Designing a minibinder against 8-amino-7-oxononanoate synthase

The binder covered a surface of 8-amino-7-oxononanoate synthase from Enterobacterales where helices bearing arginines and aliphatic side chains lie beside loops and strands that present isoleucine, tryptophan and another arginine.

Target sequence: MALSASLAVIRSAEGNERRQRLAEHISRFRQGLAALPFHSPDSQSAIQPVIVGENGRALALAQALRERGMWVTAIRPPTVPPGTARLRLTLTAAHEARDIQTLLEVLHDAGK

Starting binder, 78 residues: SLHFNYSSEEMLERVLEFINAKYNLSEEKKEGILDAMLIAFEQFKKGKISEEEFREDVAQLAEAFGVDPEELLKVVFS

Co-folded model of the target and the binder:
């Protein structure tokens, strides 16, 4: 019962709607990011990398985005090559379209 | 096309069973990690990310949701 009921919830129309909404957020973010001056390795998952280059810049942006409610970590050397410090964002179905717009606006302002 | 003989639904079943057996995650956290896992797994099955990239995604999702990365990797790749 418990496992079967949990699987039924995952397969439900509600579960499908959540995942469709998450996929839409990913697509919207990737489209908006393409217009920004950040290199971002291709990703169609909930985890989205944004290469910002410098360690301090990555830390500052991660903090600013966390204050805006984003799940984000700054990833720096030695985990990644020198000069390729990046943000690692986790998008969720709980985010709204305007949250993605705000995220893109913060990144746009940082890229100036 | 897939090289594994299990579906995304089977992967979610394994992950959910593991989480329910060992963790007391809220329903919202369970939904969040399962949603993200499904999308990452679909990318892997489509060949859009490598197995190594998928393993990295799994470990990062585990960390983000307070789940042991090594155990979750074993659940997904066992």
């Amino acid at each position: 019962m418990a496992l079967s009921a949990s699987l039924a919830v995952i397969r439900s129309a509600e579960g499908n709607e959540r995942r469709q909404r998450l996929a839409e957020h990913i697509s919207r973010f990737r489209q908006g990011l393409a217009a920004l001056p950040f290199h971002s390795p291709d990703s169609q998952s909930a985890i989205q990398p944004v290469i910002v280059g410098e360690n301090g810049r990555a830390l500052a942006l991660a903090q600013a985005l966390r204050e805006r409610g984003m799940w984000v970590t700054a990833i720096r050397p030695p985990t990644v090559p020198p000069g390729t410090a990046r943000l690692r964002l986790t998008l969720t179905a709980a985010h709204e379209a305007r949250d993605i717009q705000t995220l893109l606006e913060v990144l746009h302002d940082a890229g100036k | 096309s897939l090289h594994f003989n299990y579906s995304s639904e089977e992967m979610l079943e394994r992950v959910l069973e593991f989480i329910n057996a060992k963790y007391n995650l809220s329903e919202e956290k369970k939904e969040g990690i399962l949603d993200a896992m499904l999308i990452a797994f679909e990318q892997f099955k489509k060949g859009k990310i490598s197995e190594e990239e998928f393993r990295e995604d799994v470990a990062q999702l585990a960390e983000a949701f307070g789940v042991d990365p090594e155990e979750l990797l074993k659940v997904v790749f066992s």

All structures were computed, and each outcome came from comparing modelled interfaces, with nothing measured. Each variant was built on the current lead, initially the starting binder, and compared with it. Residues belong to the binder unless marked as the target's.

1. K45M was predicted to be harmless. Neither lysine nor methionine made a lasting target contact from this helix 2 position, and the starting binder remained the current lead.

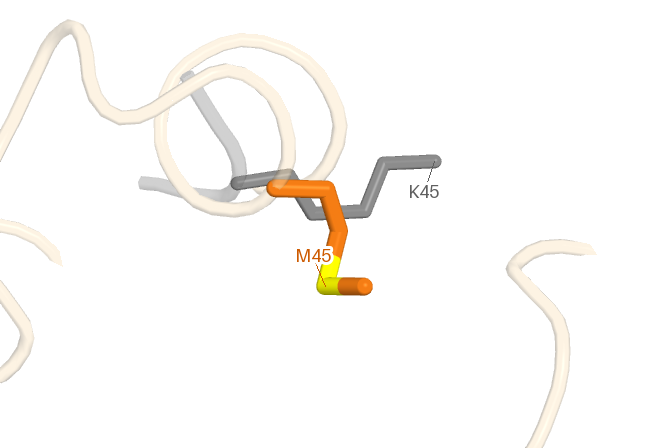
K45M, with no target residue near enough to draw; close-ups show old side chains in gray, new ones in orange and target residues in blue. Here and below, any dashes link polar atoms that lie close in one sampled model; the text counts only contacts that most of the models share.

2. D35H/Q60M ranked far lower, and the binder could not be placed reliably. D35 in helix 2 had formed salt bridges with target R18 and R19, while Q60 in helix 3 had rested against target I47 and R88. Losing a negative charge beside two arginines is a plausible cause, though neither change was tested alone.

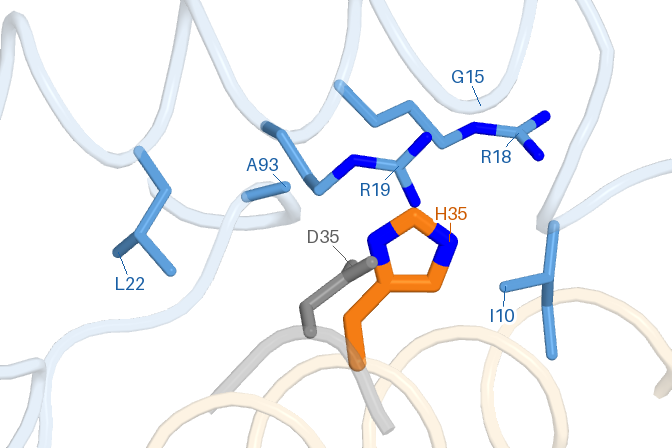
D35H with target I10, R18, R19 and L22.

3. A40L/D57W was predicted to be very harmful, leaving the binding geometry uncertain. A40 had made no steady contact, and D57 had only grazed target S45. Both replacements were larger and may have crowded the interface.

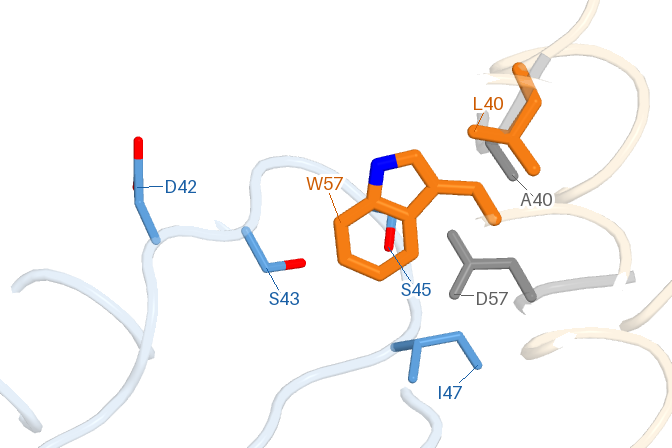
A40L/D57W with target D42, S43, S45 and I47.

4. E13D/I39Y/A40N ranked level with the current lead. The shorter D13 lost the salt bridge to target R11. Y39 kept isoleucine's contact with target L22 and added target A23, I26 and S45, while N40 hydrogen-bonded to the backbone of target A46. Gains and losses may have cancelled.

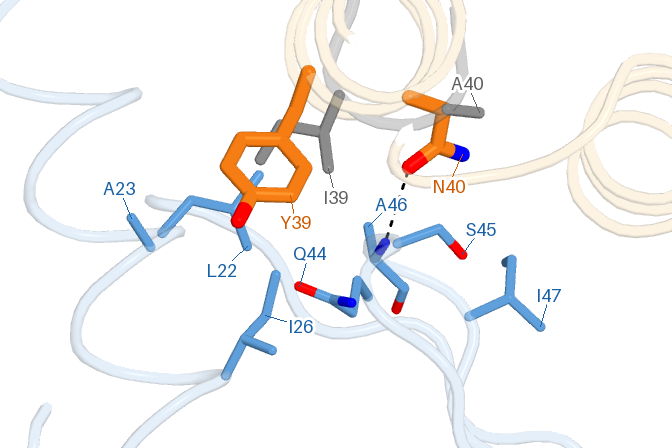
I39Y/A40N with target L22, A23, I26, S45 and A46.

5. E9N left the ranking essentially unchanged. In helix 1, a salt bridge to target R11 became a hydrogen bond, suggesting that a neutral polar group sufficed there.

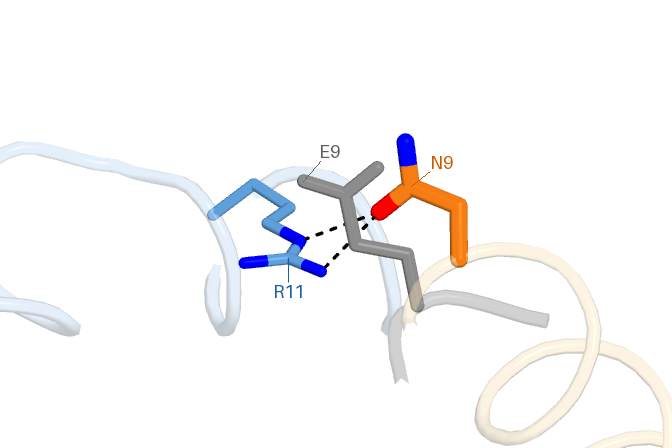
E9N with target R11.

6. L38D/Q60I ranked lower. D38 kept leucine's contact with target R19 and added a salt bridge, while I60 lay against target I47 and R88 as glutamine had. These contacts do not explain the decline.

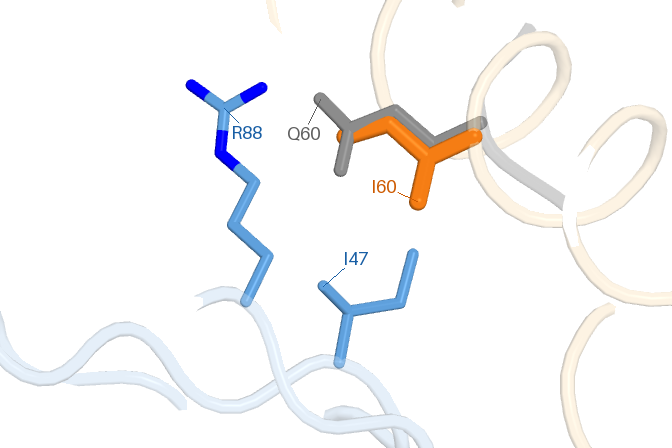
Q60I with target I47 and R88.

7. E17F/A40P/F65G was predicted to be harmful, and no dependable arrangement of the complex emerged. Of the original residues, only F65 had a steady partner, target W71. Glycine removed that aromatic ring, and proline may have distorted helix 2, but their effects could not be separated.

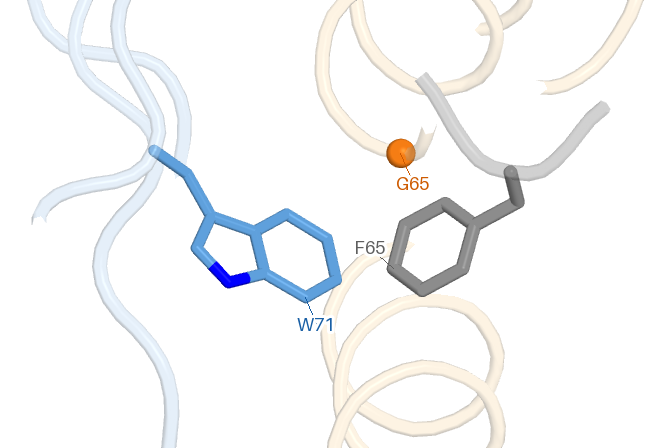
F65G with target W71.

8. A64V came out neutral. Valine reached from helix 3 to target W71 and T90, where alanine had made no persistent contact, yet the extra packing brought no advantage.

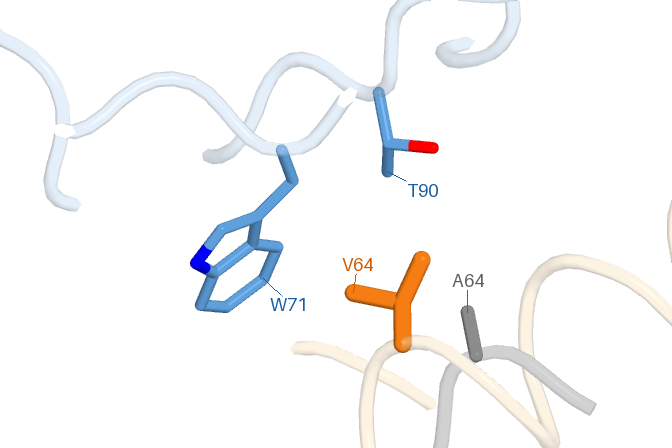
A64V with target W71 and T90.

9. L16D/E31P was predicted to be harmless. L16 had brushed target S6 and L7, and D16 brushed target S4 and S6. Position 31 only skimmed target R18 before and after, so there was probably little to lose.

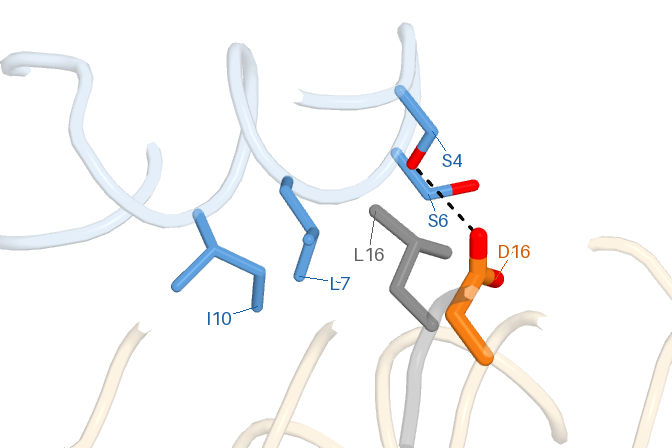
L16D with target S4, S6, L7 and I10.

10. E13G ranked about the same as the current lead, still the starting binder. Glycine gave up the salt bridge to target R11 and most of the contact with target L7, suggesting that both were dispensable.

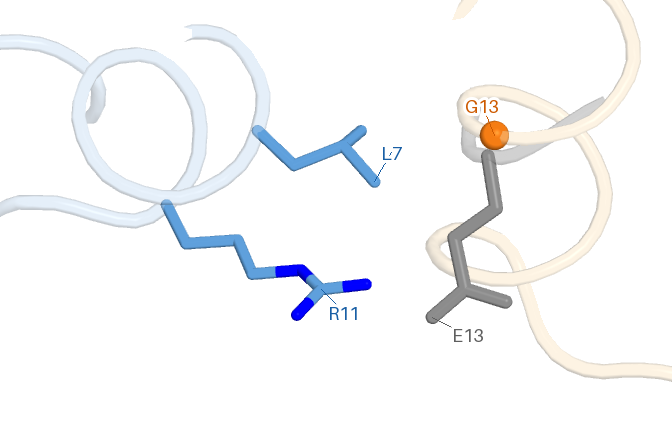
E13G with target L7 and R11.

11. E31L ranked far higher and became the current lead. Glutamate had hardly reached target R18, whereas leucine nestled against target S6, V9, I10 and R18. A nonpolar side chain on helix 2 probably suited this patch because it could bury the valine, the isoleucine and the arginine's hydrocarbon stem. Nearby, E27 gained a hydrogen bond to target S6, and E28 a salt bridge to target R18.

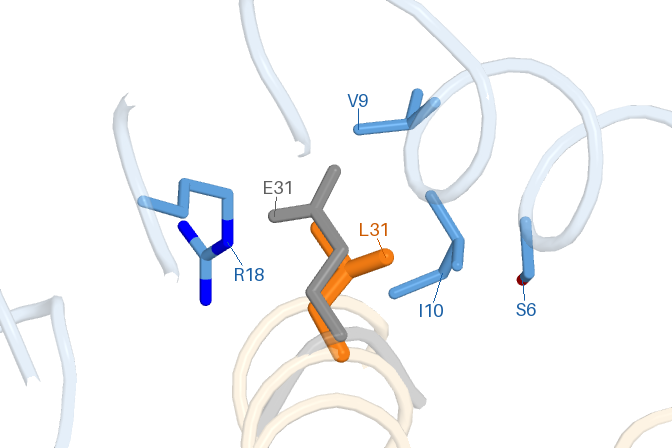
E31L with target S6, V9, I10 and R18.

12. G32D made no appreciable difference and was not kept. Where glycine had scarcely met target R18, aspartate formed a salt bridge with it and touched target T92. Lost packing of L31 against target S6, and of F65 against target T90, may have offset this.

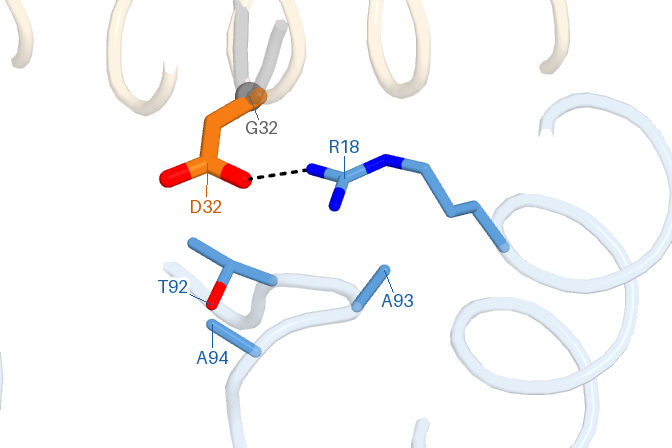
G32D with target R18, T92, A93 and A94.

13. E27Y/Q43S/L61W was predicted to be strongly harmful. Y27 touched target S6 without the former hydrogen bond, and the shorter S43 nearly lost target Q44. W61 kept leucine's contact with target I47 and spread onto target A46 and T90. Its bulk may have shifted the binder, since A64 left target T90 and E28 lost its bridge to target R18, but any of the changes could have contributed.

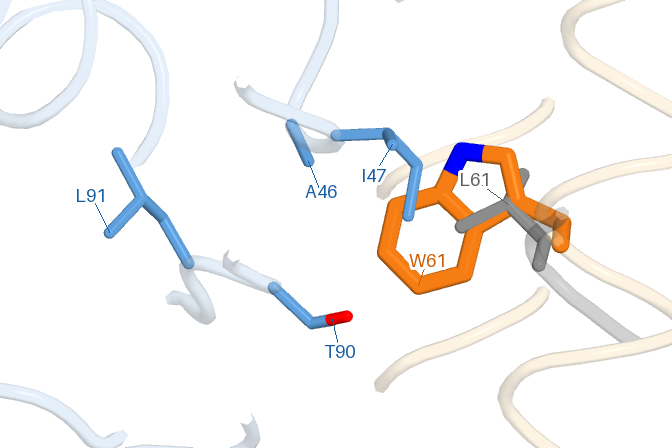
L61W with target A46, I47, T90 and L91.

14. I39L/Q60N ranked higher, and both changes joined E31L in the current lead. Isoleucine had touched target R19 and L22, and leucine retained only the latter. N60 preserved the packing against target I47 and R88 and added a hydrogen bond to that arginine, while the A64 backbone gained one to target W71. The shorter amide may have been better positioned, although its contribution was not isolated.

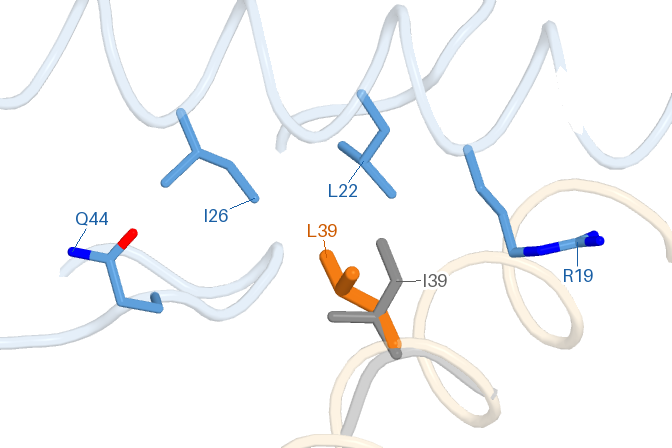
I39L with target R19, L22, I26 and Q44.

15. L31M/A36L/L39I ranked far lower, with no trustworthy placement of the binder. It replaced the leucine fitted against target V9 and I10, enlarged an alanine lying close to target L22 and A46, and restored isoleucine at 39. Because earlier leads had accommodated I39, a poorer fit at 31 or crowding at 36 seems the likelier cause.

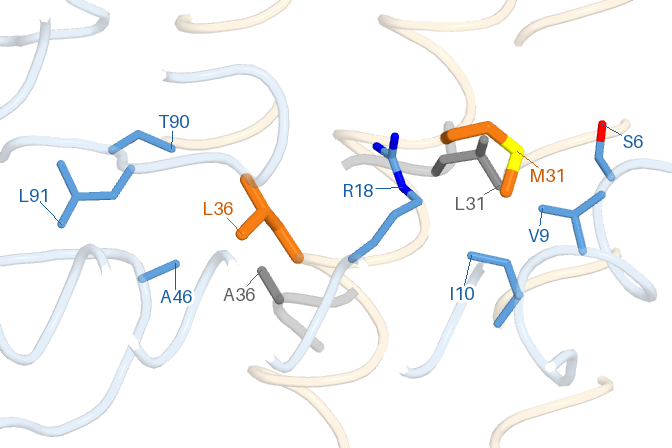
L31M/A36L with target V9, I10, R18, A46 and T90.

16. L61K was predicted to be harmful. Lysine still lay against target I47, as leucine had, but bringing a charge to this nonpolar contact probably carried a cost in shedding water.

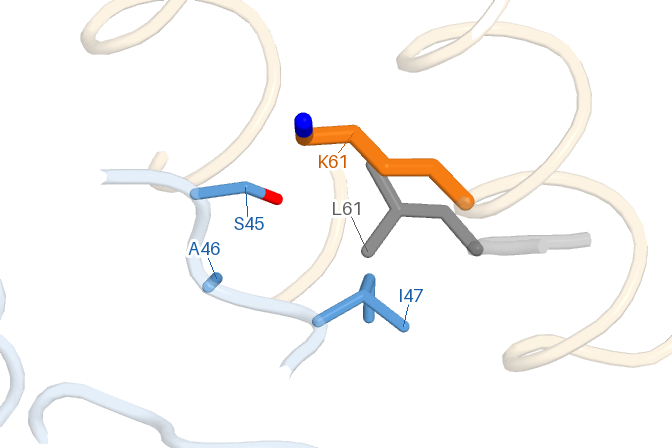
L61K with target S45, A46 and I47.

17. D35Y/F65M ranked far below the current lead and left the binder's position unresolved. It removed the carboxylate bridging target R18 and R19, along with the ring resting on target W71 and T90. Either loss could have mattered, and both positions had been altered in earlier variants that ranked lower.

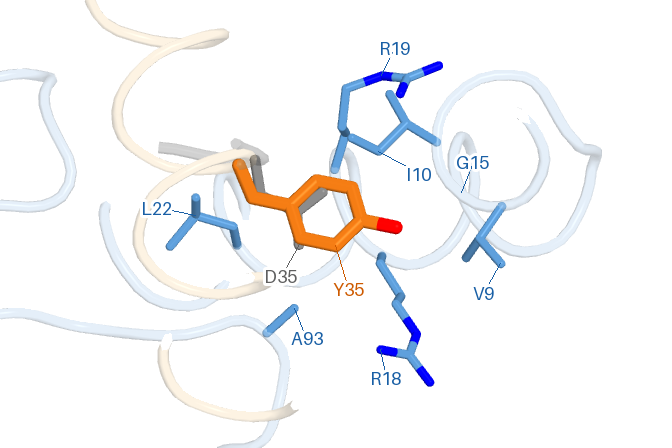
D35Y with target I10, R18, R19 and L22.

18. K29M/L38V/D57V was predicted to be helpful and was carried forward. M29 reached target W71, whereas lysine had lacked a stable partner. V38 maintained the contact with target R19, and V57 settled against target S45, which aspartate had only grazed. Trading two charges for nonpolar contacts may have outweighed the loss of A64's backbone hydrogen bond to target W71, but no single change can be credited.

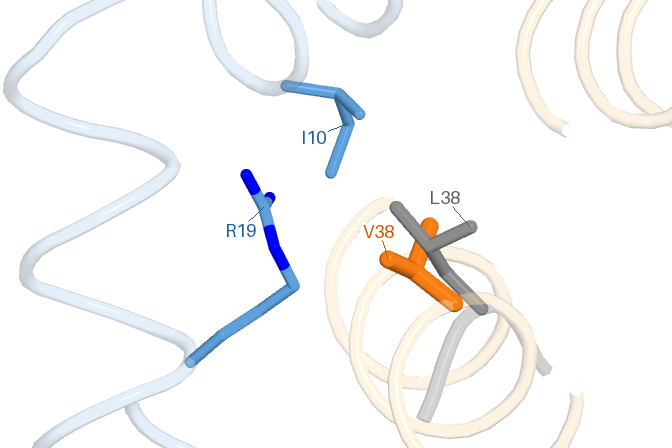
L38V with target I10 and R19.

The best design overall carried K29M/E31L/L38V/I39L/D57V/Q60N. It ranked far higher than the starting binder, and its interface was predicted with confidence.

Final sequence: SLHFNYSSEEMLERVLEFINAKYNLSEEMKLGILDAMVLAFEQFKKGKISEEEFREVVANLAEAFGVDPEELLKVVFS

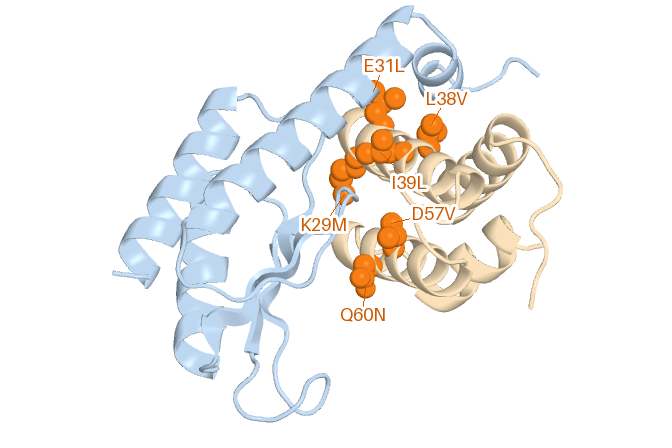
The final complex, with the target in pale blue, the binder in pale orange and side chains that differ from the start as orange spheres.

The predictions favored an interface carried by binder helices 2 and 3. The clearest preference was for leucine at 31, against target V9, I10 and R18. They also appeared to favor aspartate at 35 beside target R18 and R19, and phenylalanine at 65 against target W71, though neither was changed alone. At 61, leucine suited target I47 better than lysine did.

With support only from combined changes, the predictions favored leucine at 39 against target L22, a short amide at 60 beside target R88, methionine at 29 against target W71, and valines at 38 and 57. They argued against lysine at 61 and, less certainly, against extra bulk at 36 or 61, tryptophan at 57 and proline at 40. The helix 1 salt bridges to target R11 were individually expendable, and adding a salt bridge elsewhere did not reliably raise the ranking.